Shaping a minibinder against a rhodanese-like domain

The target is a rhodanese-like domain-containing protein from Hymenobacter, possibly a single domain of it: MVVLDVRTPEEFSTGHLRGAQNLNFRDPNFPSLLAGLDTTKTYVLYCASGNRSGKASVLMQEKGFRKLVNAGAYKDLKAAGVKTE

The starting design is a helical minibinder of 92 residues: NEEEEEEEEEYRGLFEILSQMARSTAREKDEEKRRRKRRVLYRFLYRVVMVVLEEGGERLAERLIKLVAKYAGDSEEEIEETFRELEREASQ

The site combines the target's strand residues Val44, Lys67, Val69 and Asn70, its helical Asp76, Ala79 and Ala80, and loop residues including Met1, Thr42, Val82 and Lys83. The binder covers it with its first two helices. All structures and binding effects described here are computed, and none has been measured. Each step makes substitutions in the binder and is compared with the parent sequence, the best design up to that point.

What comes of changing glycine 13 to valine? In the binder's first helix, Gly13 only grazes the target's Met1. The variant is a poorer predicted binder and is set aside. Val13 rests against Met1, and the binder's Ile17 reaches the target's Val82. These gains do not explain the decline, though valine's branched side chain may be awkward here.

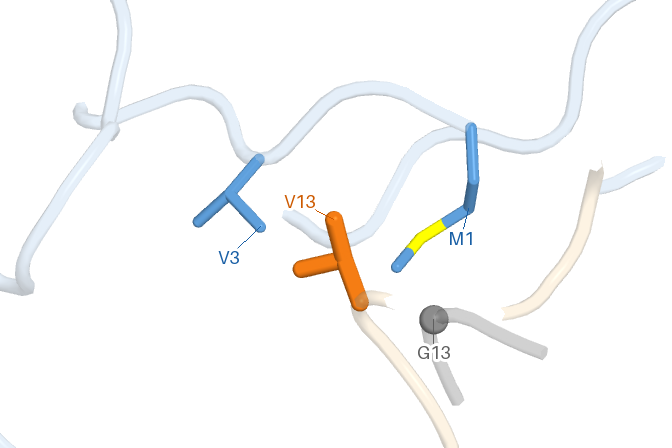
Glycine 13 to valine near the target's Met1 and Val3, with the old side chain in gray, the new one in orange and target residues in blue. Only one of the repeated predictions is pictured each time, with dashes for its possible hydrogen bonds; the text follows the consensus of the predictions, so the two can differ.

Does asparagine 1 to serine make a difference? Asn1, at the binder's tip, makes no lasting contact with the target. Predicted binding is essentially unchanged, and the parent sequence stays. Serine is just as detached, which probably explains the indifference.

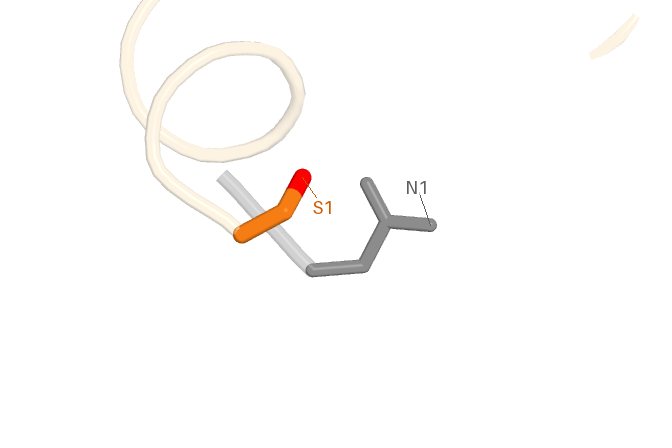
Asparagine 1 to serine, with no target residue close enough to draw.

How does the second helix take valine 40 to histidine, valine 51 to phenylalanine and glutamate 55 to threonine? Val40 lies against the target's Asp76 and Ala80, while Val51 and Glu55 lean on its Lys67. The combination is computed to be strongly unfavorable. His40 keeps the same partners and Phe51 adds the target's Thr42 and Val69, but Thr55 loses touch. The binder's Phe44 and Val48 both leave Val69, and its Ser24 loses a hydrogen bond to the target's Ala80 backbone. The larger rings may prop the helix away, although no single substitution can be blamed.

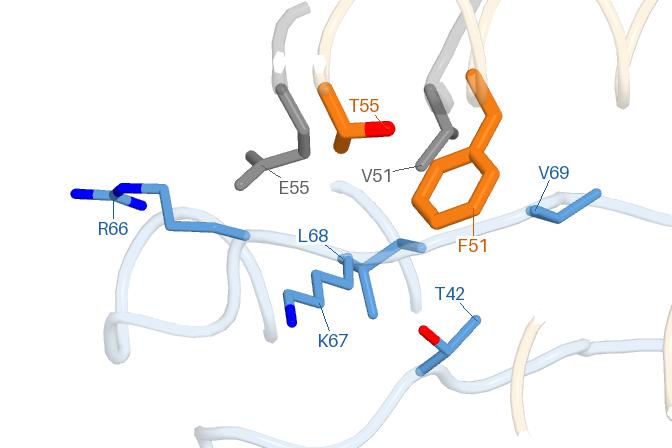
Valine 51 to phenylalanine and glutamate 55 to threonine, with the target's Thr42, Arg66, Lys67 and Val69.

What about glutamine 20 to arginine, methionine 21 to glutamine and valine 40 to tyrosine? Gln20 touches the target's Val82 and Lys83 and hydrogen-bonds to the Lys83 backbone. Met21 covers the target's Ala80 and Val82, and Val40 its Asp76 and Ala80. By the model, this variant is far less likely to bind, and it cannot be placed reliably on the target. A positive charge beside Lys83, a polar group on a nonpolar patch and a bulky ring are all possible causes.

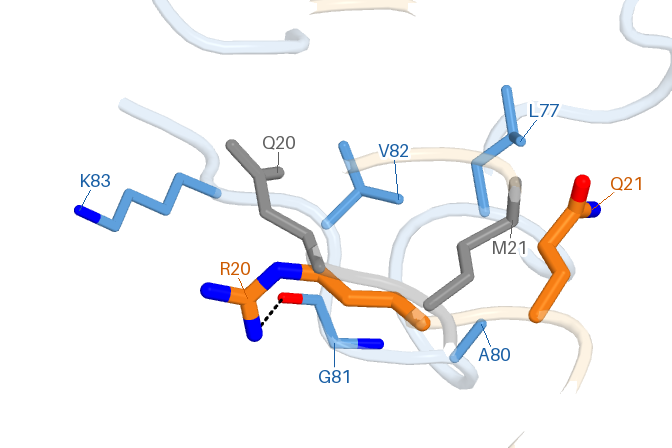
Glutamine 20 to arginine and methionine 21 to glutamine, with the target's Ala80, Val82 and Lys83.

Where do glutamate 8 to methionine, leucine 14 to phenylalanine and methionine 21 to isoleucine lead? Glu8 has no regular target partner, Leu14 touches the target's Met1, and Met21 its Ala80 and Val82. Predicted binding is weaker. Met8 stays clear, Ile21 keeps both partners, and Phe14 spreads across the target's Met1, Thr42, Val44 and Val69. The binder's Ile17 gains the target's Val44, while its Val48 loses Val69. The packing is rearranged, but which substitution carries the cost is unresolved.

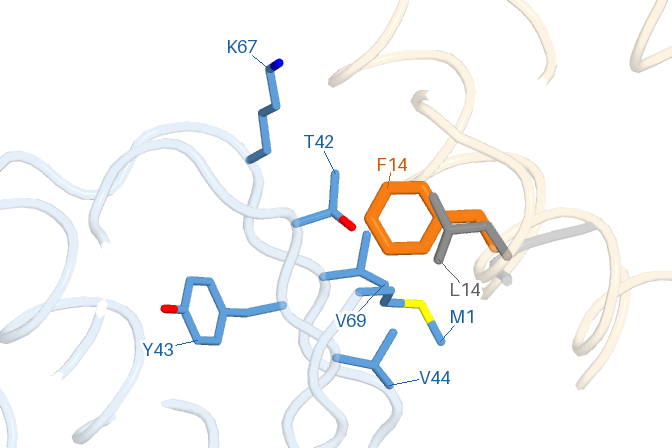
Leucine 14 to phenylalanine, with the target's Met1, Thr42, Val44 and Val69.

What does glutamine 20 to leucine do alone? Gln20 lies along the target's Val82 and Lys83, bonding to the latter's backbone. The variant scores far below the parent sequence. Leu20 touches only Val82. The binder's Met21 slips off Val82, its Lys37 leaves the target's Ala80, and its Ser24 loses the hydrogen bond there. A new salt bridge from binder Arg36 to target Asp76 does not compensate. The likely lesson is that this spot beside a lysine suits a polar side chain better than a hydrocarbon.

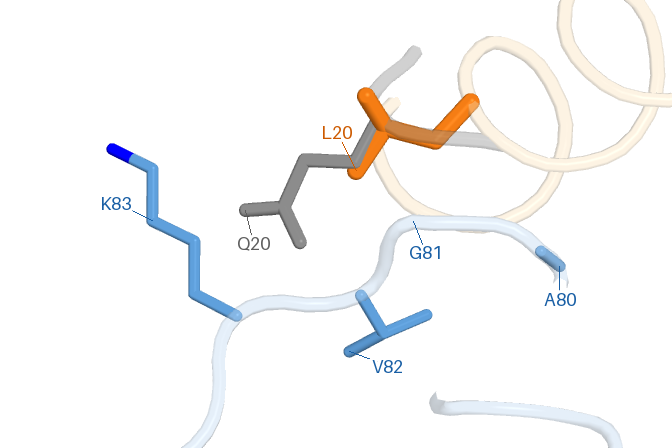
Glutamine 20 to leucine, with the target's Ala80, Val82 and Lys83.

How do leucine 14 to phenylalanine, glutamine 20 to aspartate and arginine 47 to lysine fare together? Leu14 meets the target's Met1, Gln20 its Val82 and Lys83, and Arg47 hydrogen-bonds to its Asn70 backbone. This is a better predicted binder and becomes the parent sequence, carrying all three substitutions forward. Phe14 touches Met1 and the target's Thr42, Lys47 preserves the Asn70 bond, and the binder's Val51 gains the target's Val69. Asp20 lies against Lys83 without the backbone hydrogen bond, and binder Ser24's bond to target Ala80 also goes, so neither seems essential. Broader aromatic packing and a negative charge near Lys83 may both help, but their shares cannot be separated.

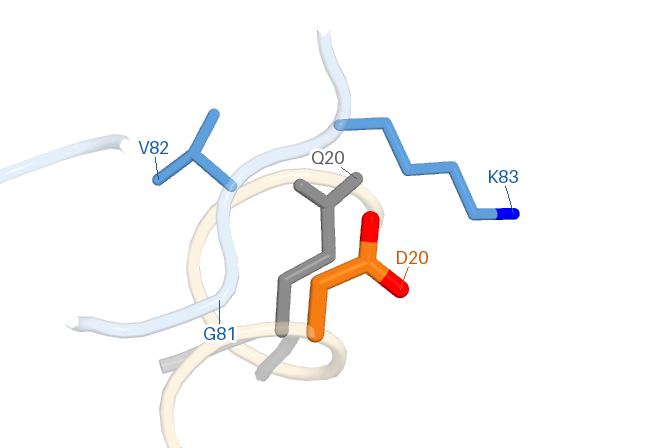
Glutamine 20 to aspartate, with the target's Gly81, Val82 and Lys83.

What follows from glycine 13 to valine, methionine 21 to isoleucine and phenylalanine 83 to leucine? Gly13 skims the target's Met1, Met21 covers its Ala80 and Val82, and the binder's Phe83, in the fourth helix, is off the interface. Predicted binding is much weaker. Val13 meets the target's Met1 and Val3, Ile21 retains its partners, and Leu83 remains apart. The binder's Glu10 loses a hydrogen bond to the target's Thr42, Val40 leaves Asp76, and Val48 leaves Val69. Valine 13 is a suspect, given its earlier showing, though the other substitutions may contribute.

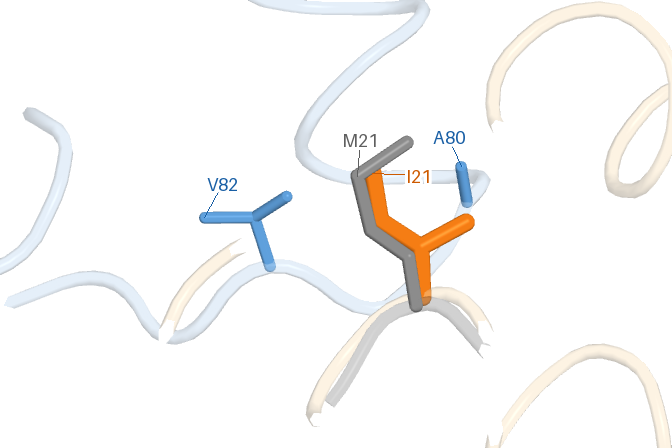
Methionine 21 to isoleucine, with the target's Ala80 and Val82.

What is the effect of phenylalanine 14 to tyrosine, serine 24 to leucine and lysine 47 to asparagine? Phe14 sits on the target's Met1 and Thr42, Ser24 brushes its Ala80 and Gly81, and Lys47 bonds to its Asn70 backbone. The set is computed to be highly unfavorable, and no dependable complex emerges. Asparagine may be too short to reach Asn70, or the added hydroxyl and the bulkier leucine may not fit.

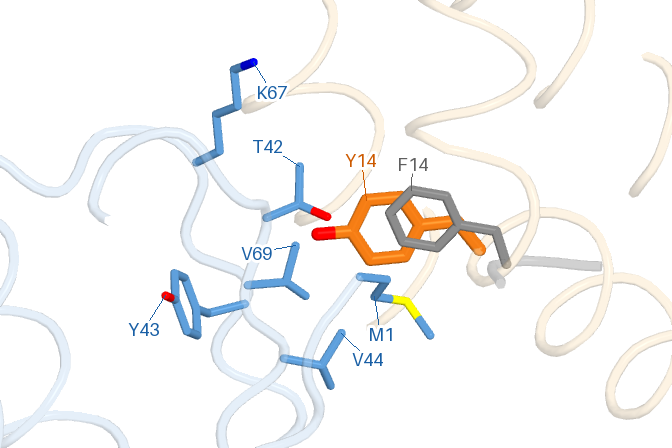
Phenylalanine 14 to tyrosine, with the target's Met1, Thr42, Val44 and Val69.

How does glycine 13 to valine behave alone in the current parent sequence? Gly13 still makes only glancing contact with the target's Met1. The variant is a much poorer predicted binder. Val13 presses on the target's Met1 and Val44, while the binder's Phe14 moves from Met1 to Val44 and Val69. Binder Glu10 loses its bond to target Thr42, and Val48 loses Val69. Valine is unfavorable in both backgrounds, perhaps because its shape disturbs how the helix sits.

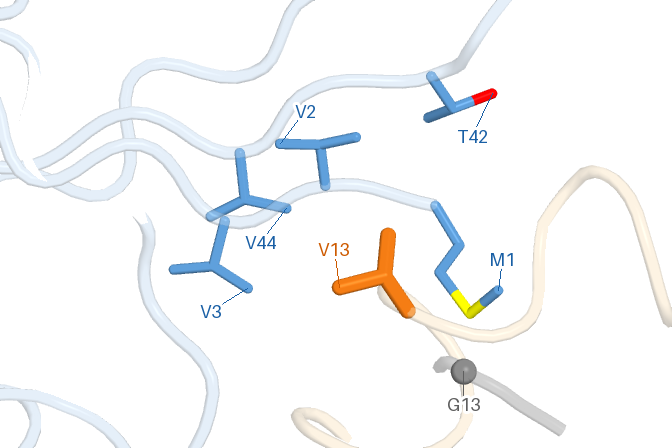
Glycine 13 to valine, with the target's Met1, Val3, Thr42 and Val44.

What happens with glycine 13 to asparagine, methionine 21 to arginine and lysine 47 to arginine? Gly13 is just within reach of the target's Met1, Met21 lies on its Ala80 and Val82, and Lys47 bonds to its Asn70. The model finds binding far less likely and settles on no trustworthy arrangement. Arginine 47 made the Asn70 bond in the starting design, so suspicion falls more on the other substitutions, especially a charge on the nonpolar patch under position 21.

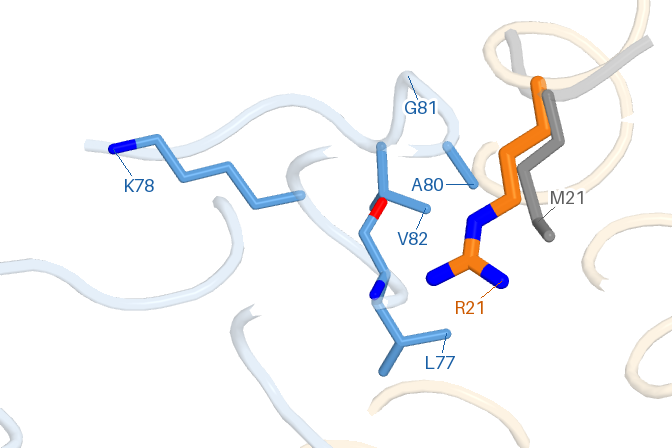
Methionine 21 to arginine, with the variant laid onto the earlier design's pose beside the target's Leu77, Ala80 and Val82.

And glycine 13 to proline, aspartate 20 to glutamine and alanine 26 to glycine? Gly13 grazes the target's Met1, Asp20 touches its Lys83, and Ala26 has no stable target contact. The variant scores about level with the parent sequence, which is retained. Pro13 meets the target's Met1, Thr42 and Val44, Gln20 regains Val82 and the Lys83 backbone bond, and Gly26 stays out of contact. The binder's Phe14 leaves Met1 and its Val48 leaves target Val69, as with valine 13, so those losses alone cannot explain valine's cost. Proline may fit differently, or glutamine may offset a penalty.

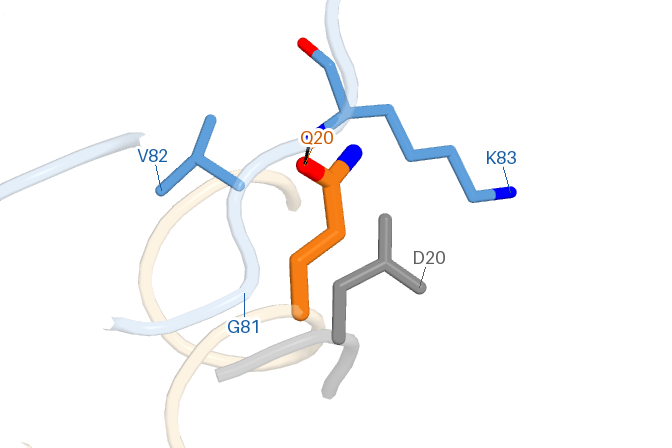
Aspartate 20 to glutamine, with the target's Gly81, Val82 and Lys83.

What results from glutamate 10 to glutamine, isoleucine 17 to valine and phenylalanine 44 to isoleucine? Glu10 hydrogen-bonds to the target's Thr42, and Ile17 lightly touches its Met1, Val3 and Val82. The binder's Phe44 spans the target's Val44, Val69 and Ala71. Predicted binding is far weaker, with no credible placement of the binder. Losing the ring plausibly hollows out the nonpolar center, though that substitution is not tested alone.

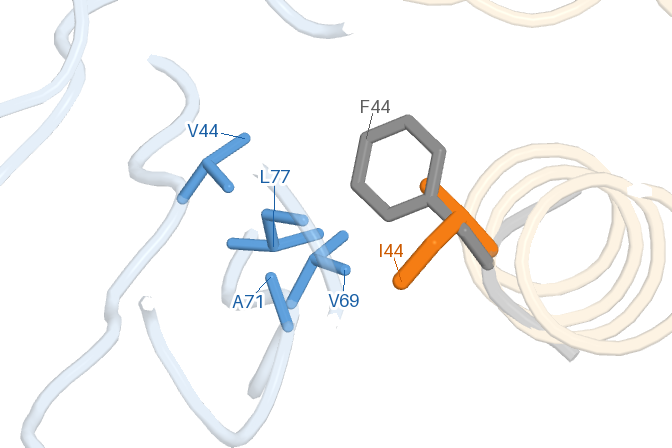
Phenylalanine 44 to isoleucine, with the target's Val44, Val69, Ala71 and Leu77.

How do glutamate 10 to lysine, glycine 13 to valine and aspartate 20 to glutamine combine? Glu10 bonds to the target's Thr42, Gly13 skims its Met1, and Asp20 rests on its Lys83. The result scores below the parent sequence. Lys10 has a backbone hydrogen bond with Thr42, Val13 touches the target's Met1, Thr42 and Val44, and Gln20 recovers its Lys83 bond. The binder's Val48 and Val51 both lose the target's Val69. The decline is milder than with valine 13 alone, so one or both companions may soften it.

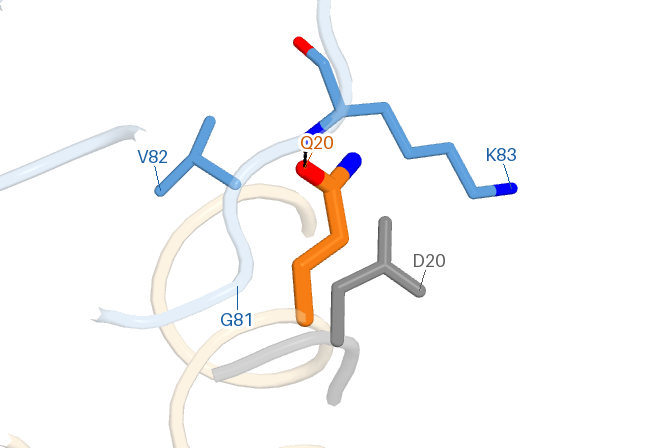
Aspartate 20 to glutamine, beside the target's Val82 and Lys83.

What does glutamate 10 to tyrosine bring? Glu10 hydrogen-bonds to the target's Thr42, near its Lys67. The substitution is computed to be very unfavorable. Tyr10 bonds to Lys67 instead, and the binder's Phe14 gains the target's Val44 and Val69. Meanwhile, binder Val51 loses Val69, and Glu55 loses a salt bridge with the target's Arg66. The ring may crowd this edge, and it removes a negative charge from a positive neighborhood.

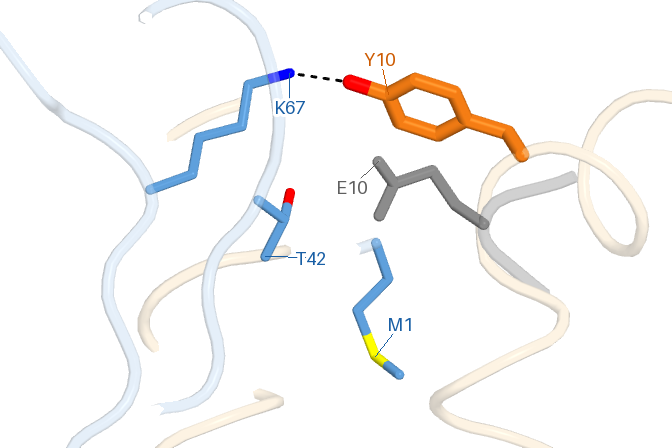
Glutamate 10 to tyrosine, with the target's Met1, Thr42 and Lys67.

Does threonine 82 to glycine matter? The binder's Thr82, in its fourth helix, has no persistent contact with the target. Predicted binding is stronger, and the variant becomes the parent sequence. Gly82 is also away from the target, so contacts do not explain the gain. An indirect effect on the binder's fold is possible.

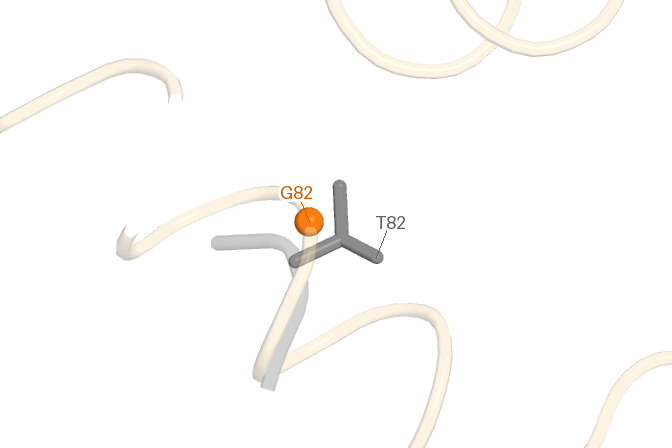
Threonine 82 to glycine, with no target residue near enough to show.

That variant is the best overall, a better predicted binder than the starting design, with a confidently modelled interface. It carries leucine 14 to phenylalanine, glutamine 20 to aspartate, arginine 47 to lysine and threonine 82 to glycine.

Its sequence is: NEEEEEEEEEYRGFFEILSDMARSTAREKDEEKRRRKRRVLYRFLYKVVMVVLEEGGERLAERLIKLVAKYAGDSEEEIEEGFRELEREASQ

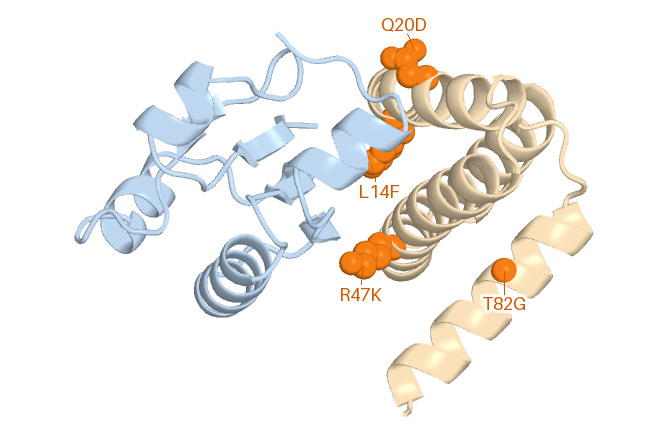
The whole final complex, with the target in pale blue, the binder in pale orange and side chains that differ from the start as orange spheres.

The predictions favor a nonpolar center, with the binder's Phe44 over the target's Val44, Val69 and Ala71, and compact valines at binder positions 40, 48 and 51. On either side, binder Phe14 covers the target's Met1 and Thr42, and Met21 covers its Val82. Most of these preferences are inferred from contacts and grouped substitutions.

At the rim, the predictions favor polar partners. Binder Glu10 and Glu55 form salt bridges with the target's Lys67 and Arg66 respectively, aspartate or glutamine at 20 sits beside its Lys83, and lysine or arginine at 47 reaches its Asn70 backbone. The clearest things to avoid are valine at binder position 13, leucine at 20 and tyrosine at 10, each computed to be unfavorable alone. Rings at 40 or 51 and polar replacements at 21 are doubtful on weaker evidence. On this target, adding contacts does not by itself make predicted binding stronger.